A binder for this site on an AsnC family transcriptional regulator from Chloroflexota faced a mostly polar surface. A helix presented arginines at one end and a glutamate at the other, then ran into an acidic loop with exposed backbone groups, while a leucine and a valine offered a small hydrophobic patch. All structures and binding effects described here were predicted by computation, and none was measured.

Target sequence: MSVKAFILITTKVGKSREVLSRLSEIDSIEAVDSVLGPYDIIAIARANDVNSIGDLVPSMIHPIDGVDRTTTCLSVQKD

Starting antibody Fv: VH: QVQLVQSGAEVKKPGASVKVSCETSGYTNTGYNISWVRQAPGHGLEWMGWIRPADGETNYAQKLQGRVTMTTDTSTSTAYMELRSLRSDDTAVYYCARDLVYYNAGQYWGQGTLVTVSS VL: DIQMTQSPSSVSASVGDRVTITCRASQGVSEYLAWFQHKPGKAPKLLIYAADMLLSGVPSRFSGSGSGTDFTLTISSLQPEDFATYYCQQSYSTPHTFGQGTRLEIK

Folding the sequences together gives this model.
């Protein structure tokens, strides 16, 4: 049973395209979109368990040049 | 480490069918497209189509429509490409590739499967 | 279908040279353009995606530029392992067509 999360990302000025592109290389990211609003990018991640989602952000997302802040929203809806 | 491992080389007669397998490992996400690309001897790369394992959605090159079927078996993490009514000009190396999300360029590739069609 | 035309068809060059390969689309493909390196007996290898994004792990001597219809792959200082055939591919619309290829040979 996999776990899905919505990762809401703000980027540094002028960096959203590069951040979106780097996110597309990450194996557990199943979708990315540039958005308008309080965030710049929404990514959808899927992993085997909650701990894997929790590890993804500090190990793979925050190291991307241009990432400012992230907010992780775990999906409670069954697939 | 992501790997795509394809089935072995095949020799077929004109009019037969071939089904090439592509077993994926090193990731669990099924939202990526699996693309199939071939290269005939002396020719460039030719895109054949893609399948998305998550929902089975497919898109085929027009010239192959009606002769190609792409499928997946999520329980074995394996994608399949079947080409029917084979002709000598279908002789090629067939590749599977897992595409980047959003940009849809093949990031990881199988090793290729030679399919030879001769009488 | 969107036609992708590469030039030149082949290039002869020496280690250390700067090489530029161009790709022209028959209609606009925005930034949905990738460059691949292909050696005989090996699978294609993605170098550049999104027109100018260098894939993680690819040497920085490779760079891409362009948008819309005209795109360029540049290798700033050729290495022995760079002799291969290079393909562009658009992913703006299906079928995701490839260019005809540019063969880079040792002089």
């Amino acid at each position: 049973m996999s776990v899905k999360a919505f990762i809401l990302i703000t980027t540094k000025v002028g960096k959203s395209r590069e951040v979106l592109s780097r996110l597309s290389e990450i194996d557990s990211i199943e979708a990315v979109d540039s958005v308008l609003g309080p965030y710049d990018i929404i990514a959808i991640a899927r992993a085997n368990d909650v701990n894997s989602i929790g590890d993804l952000v500090p190990s793979m997302i925050h190291p991307i040049d241009g990432v400012d802040r992230t907010t992780t929203c775990l999906s409670v809806q069954k697939d | 480490q992501v790997q795509l491992v394809q089935s072995g080389a095949e020799v077929k007669k004109p009019g037969a069918s071939v089904k090439v397998s592509c077993e994926t490992s090193g990731y669990t996400n099924t939202g990526y497209n699996i693309s199939w690309v071939r290269q005939a001897p002396g020719h460039g790369l030719e895109w054949m189509g893609w399948i998305r394992p998550a929902d089975g959605e497919t898109n085929y090159a027009q010239k192959l429509q009606g002769r190609v079927t792409m499928t997946t078996d999520t329980s074995t993490s394996t994608a399949y490409m079947e080409l029917r009514s084979l002709r000598s000009d279908d002789t090629a190396v067939y590749y599977c590739a897992r595409d980047l999300v959003y940009y849809n360029a093949g990031q990881y590739w199988g090793q290729g499967t030679l399919v030879t069609v001769s009488s | 279908d969107i036609q992708m035309t590469q030039s030149p068809s082949s290039v002869s060059a020496s280690v250390g040279d700067r090489v530029t390969i161009t790709c022209r689309a028959s209609q606009g493909v925005s930034e949905y353009l990738a460059w691949f390196q292909h050696k005989p007996g090996k699978a294609p290898k993605l170098l550049i995606y999104a027109a100018d994004m260098l894939l993680s792990g690819v040497p920085s001597r490779f760079s891409g530029s362009g948008s819309g219809t005209d795109f360029t792959l540049t290798i700033s200082s050729l290495q022995p392992e760079d002799f291969a055939t290079y393909y562009c591919q658009q992913s703006y619309s299906t079928p995701h067509t490839f260019g005809q290829g540019t063969r880079l040979e040792i002089k």

Numbering is sequential along each chain. Antibody residues carry the prefix VH or VL, and unprefixed residues belong to the target. Each step modified the template, meaning the best design up to that point.

## Step 1: VH 32 and VL 56

VH Y32F altered a CDR-H1 tyrosine that lay against D27 and hydrogen-bonded to the backbone of I26, D27 and I29. VL S56L removed a serine bonded to E25. The variant scored about level with the template, which was retained. The phenylalanine kept only the packing, and the leucine only a backbone hydrogen bond, suggesting that neither hydroxyl was essential here.

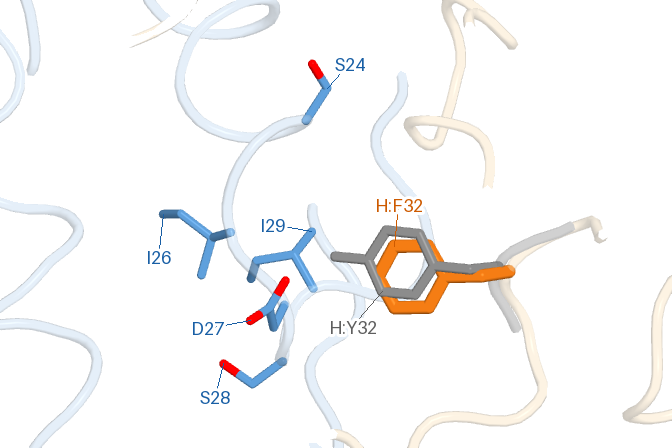
VH Y32F beside target residues S24 to I29, with the old side chain gray, the new one orange and the target blue. The close-ups each come from a single predicted structure, whose polar contacts are dashed; the text counts only contacts that most of the models share.

## Step 2: VH 108

VH Y108L replaced a CDR-H3 tyrosine that only grazed D27. It came out ahead in the prediction and became the template. The leucine had no lasting contact with the target, so its contacts did not explain the gain.

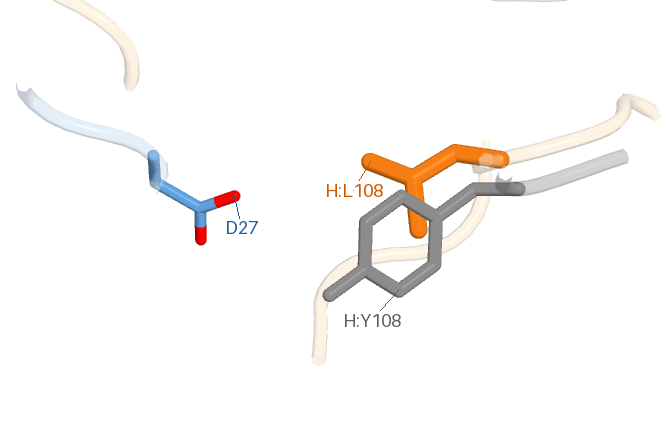
VH Y108L near target D27.

## Step 3: VH 100 and VL 56

VH L100F and VL S56N changed two neighbors of E25, the leucine resting against it and the serine hydrogen-bonding to it. The calculation strongly disfavored the pair. The phenylalanine still met E25, but the asparagine merely brushed R22 and E25. Crowding by the ring or the lost bonds could have been responsible.

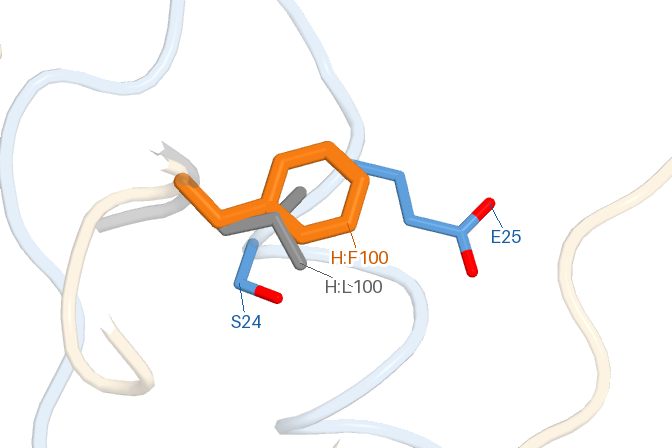
VH L100F with target S24 and E25.

## Step 4: VH 31 and VH 32

VH G31K and VH Y32R put positive charges into CDR-H1. The glycine had scarcely reached E30, and the tyrosine no longer held a steady contact in this template. The variant was predicted to bind more tightly, and both replacements were kept.

The lysine lay against E30, while the arginine hydrogen-bonded to the backbone of S24, I26 and I29. VH Y27 gained contact with S28 and a bond to the R46 backbone, and VH N29 bonded to the I29 backbone. Flexible, positive donors plausibly suited this acidic stretch, though the credit could not be divided.

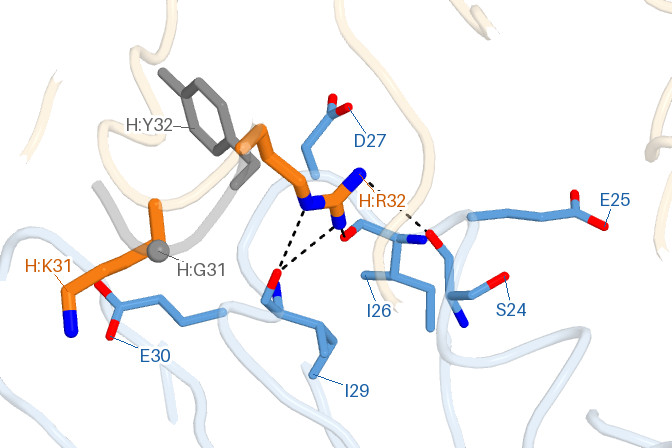
VH Y32R and VH G31K with target S24, E25, I26, D27, I29 and E30.

## Step 5: VH 32 and VL 55

VH R32Y exchanged that backbone-bonding arginine for the original tyrosine, and VL L55P replaced a leucine lying against E25. The variant scored far below the template. The tyrosine engaged only D27, the proline lost touch with the target, and the newly gained VH Y27 and VH N29 contacts vanished. Both sites may have contributed.

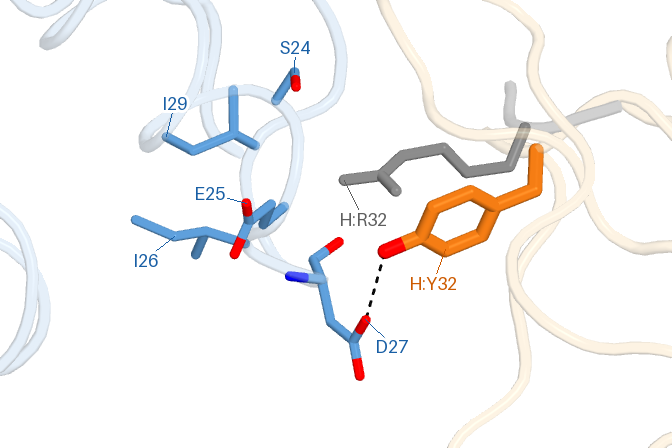
VH R32Y with target S24, E25, I26, D27 and I29.

## Step 6: VH 29 and VL 49

VH N29Y removed an amide bonded to the D27 and I29 backbone. VL Y49F changed a framework tyrosine that packed against S21 and E25 and hydrogen-bonded to both. Predicted binding was much weaker. The new tyrosine found no stable partner, and the phenylalanine kept only the packing. VH Y27 also disengaged and VH K31 approached the like-charged R46, suggesting a displaced CDR-H1.

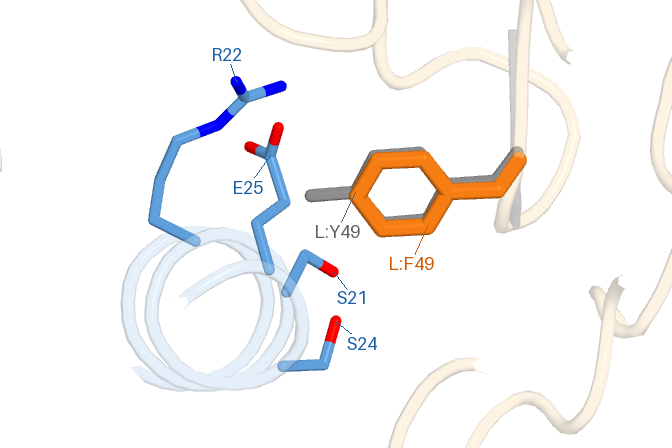
VL Y49F with target S21, R22, S24 and E25.

## Step 7: VL 49 and VL 50

VL Y49W enlarged the same tyrosine bridging S21 and E25, while VL A50E added charge where an alanine's backbone bonded to R17. The pair came out far behind in the prediction. No reliable binding arrangement emerged, so new contacts could not be read. Extra bulk, or another acid near VL E31 and VL D52, might have been poorly accommodated.

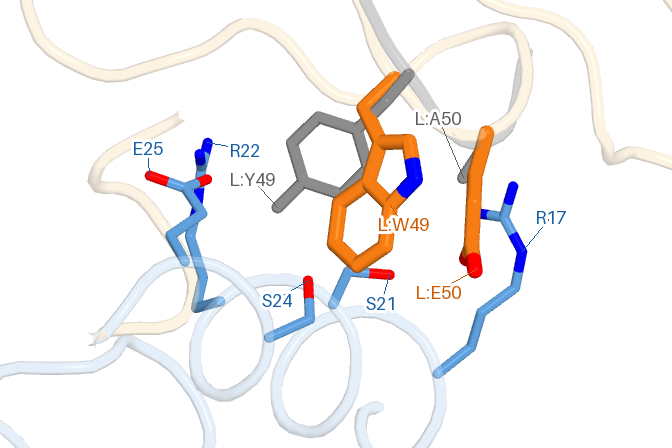
VL Y49W and VL A50E overlaid on the template's pose, with target R17, S21, R22, S24 and E25.

## Step 8: VH 31 and VL 55

VH K31N and VL L55Y replaced residues resting against E30 and E25, respectively. The calculation found little difference, and the template stood. Both contacts survived, and the asparagine added a hydrogen bond to E30, while VL S56 lost its backbone bond to E25. Unless opposing effects cancelled, a neutral donor could apparently stand in for the charge at VH 31.

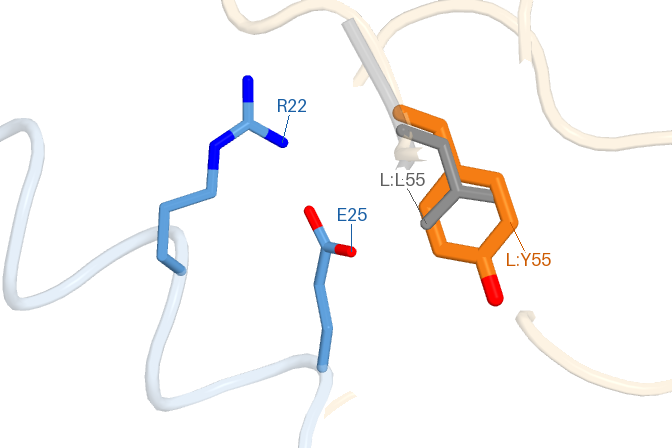
VL L55Y with target R22 and E25.

## Step 9: VH 100 and VL 54

VH L100W enlarged the leucine against E25, and VL L54A trimmed a residue whose backbone bonded to R22. The variant was predicted to bind far more weakly. The alanine preserved its bond. The tryptophan contacted S24 and E25 and hydrogen-bonded to S24, but VH V101 lost its backbone bond to S24 and its contact with A31. As in step 3, a ring at VH 100 may have been too bulky.

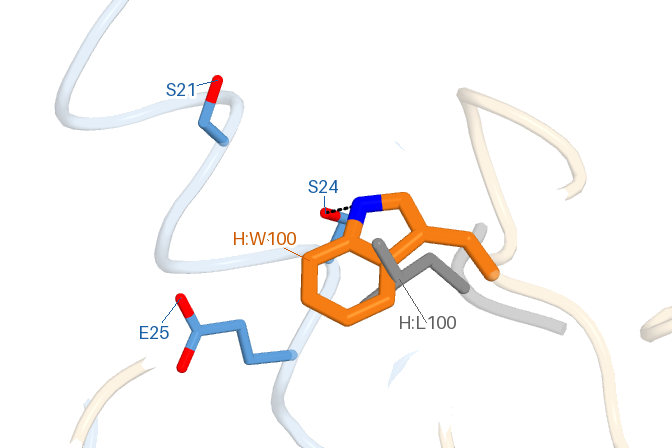
VH L100W with target S21, S24 and E25.

## Step 10: VH 29 and VL 54

VH N29S shortened the asparagine bonded to the D27 and I29 backbone, and VL L54Y replaced the leucine backbone-bonded to R22. This variant scored below the template. The R22 bond persisted, but the serine bonded to E30 instead of the loop, and VH Y27 lost its packing against D27 and S28. As in step 6, removing the asparagine may have loosened CDR-H1.

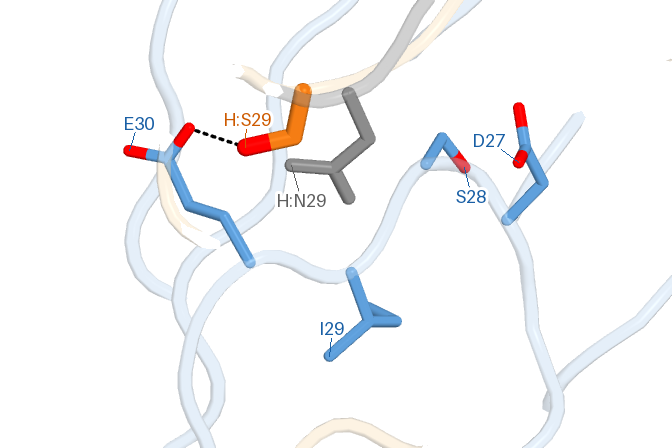
VH N29S with target D27, S28, I29 and E30.

## Step 11: VH 27 and VL 49

VH Y27I replaced a tyrosine that covered D27 and S28 and bonded to the R46 backbone. VL Y49F again removed the hydroxyl serving S21 and E25. The calculation disfavored the combination. The isoleucine hardly reached D27, the phenylalanine packed without hydrogen bonds, and several CDR-H3 and CDR-L2 contacts lapsed. Either lost tyrosine could have accounted for the decline.

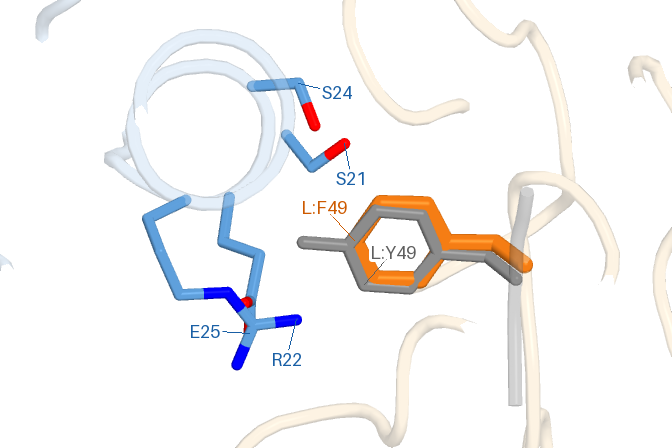
VL Y49F with target S21, R22, S24 and E25.

## Step 12: VH 102

VH Y102L changed the residue covering L20 and V32. Predicted binding was essentially unchanged, and the replacement was not adopted. The leucine covered the same patch and reached S24, although VH Y103 lost contact with L20. Hydrophobic coverage seemed to matter more than the ring.

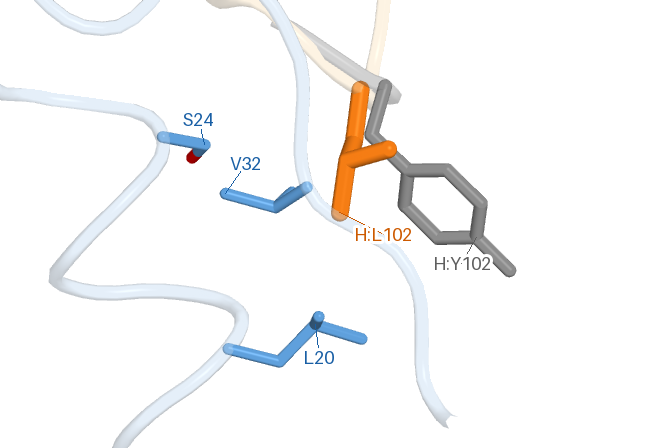
VH Y102L with target L20, S24 and V32.

## Step 13: VH 32 and VL 54

VH R32K replaced the arginine bonded to the S24, I26 and I29 backbone, and VL L54V shortened the leucine backbone-bonded to R22. The calculation favored this variant, which became the template. The lysine bonded to the I26 backbone and lay against D27, the valine kept the R22 bond, and VH V101 lost its S24 bond and A31 contact. With fewer hydrogen bonds, the contacts offered no clear explanation, and neither replacement could be credited alone.

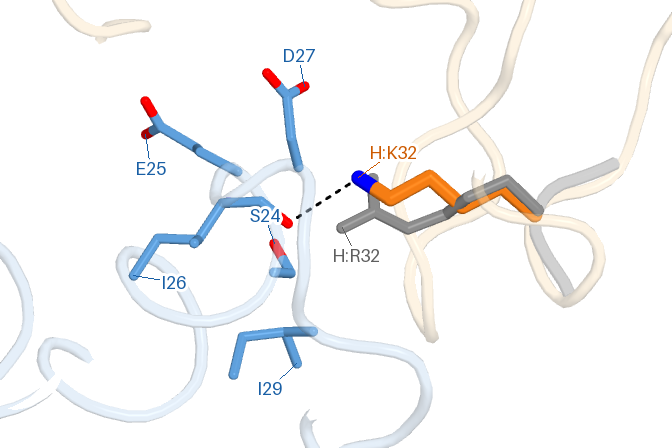
VH R32K with target S24, E25, I26, D27 and I29.

## Step 14: VH 27 and VH 102

VH Y27F and VH Y102F removed hydroxyls from the tyrosine contacting D27, S28 and R46 and the one covering L20 and V32. The variant fell behind in the prediction. VH F102 kept its packing, whereas VH F27 retained only D27. Since VH 102 had tolerated leucine, the VH 27 hydroxyl was the likelier loss.

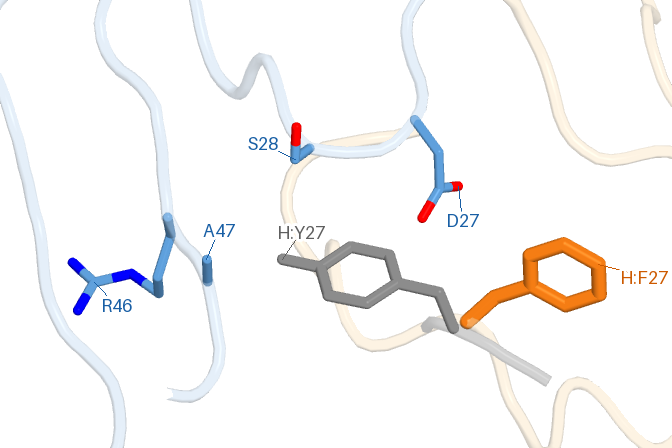
VH Y27F with target D27, S28, R46 and A47.

## Step 15: VH 32

VH K32Y replaced the lysine that bonded to the I26 backbone and touched D27. It scored far below the template. The tyrosine hydrogen-bonded to D27, but VH Y27 lost S28 and R46, and VH N29 lost I29. This echoed step 5 with a single replacement, suggesting that a flexible cation here helped seat the whole of CDR-H1.

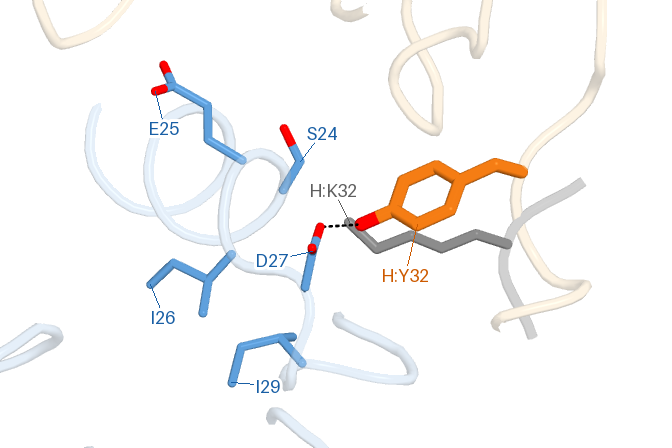
VH K32Y with target S24, E25, I26, D27 and I29.

## What the predictions favored

The best design came from step 13 and carried VH G31K, VH Y32K, VH Y108L and VL L54V. It scored far above the starting antibody, with a confidently modelled interface.

Final sequence: VH: QVQLVQSGAEVKKPGASVKVSCETSGYTNTKKNISWVRQAPGHGLEWMGWIRPADGETNYAQKLQGRVTMTTDTSTSTAYMELRSLRSDDTAVYYCARDLVYYNAGQLWGQGTLVTVSS VL: DIQMTQSPSSVSASVGDRVTITCRASQGVSEYLAWFQHKPGKAPKLLIYAADMVLSGVPSRFSGSGSGTDFTLTISSLQPEDFATYYCQQSYSTPHTFGQGTRLEIK

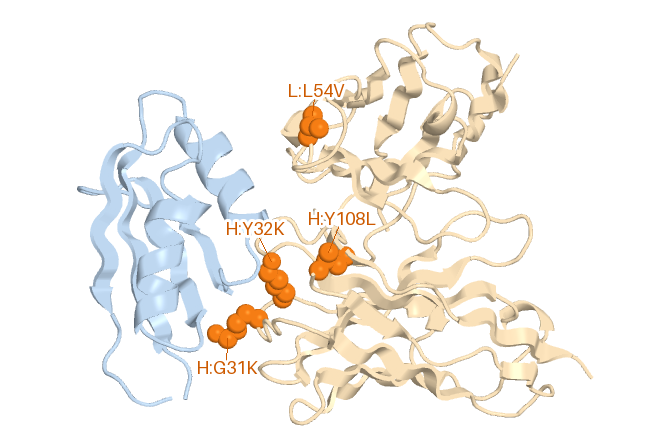
The whole final complex, with the target pale blue, the binder pale orange and the side chains that differ from the start as orange spheres.

At the acidic loop, the predictions favored lysine or arginine at VH 32, supported by VH Y27 and VH N29 bonding to target backbone. E30 accepted a polar partner at VH 31, where the final lysine formed a salt bridge. Along the helix, they favored keeping VL Y49 and a compact leucine at VH 100, while L20 and V32 accepted either tyrosine or leucine at VH 102. Leucine was preferred to tyrosine at VH 108, for unclear reasons. The salt bridges from VH R98 to D27 and from VL E31 and VL D52 to R17 were present in both the starting and final designs but went untested.

The clearest thing to avoid was restoring tyrosine at VH 32. On the evidence of paired replacements only, the predictions also argued against rings at VH 100, proline at VL 55, added bulk or charge at VL 49 and VL 50, and removing the hydrogen-bonding groups of VH Y27, VH N29 or VL Y49.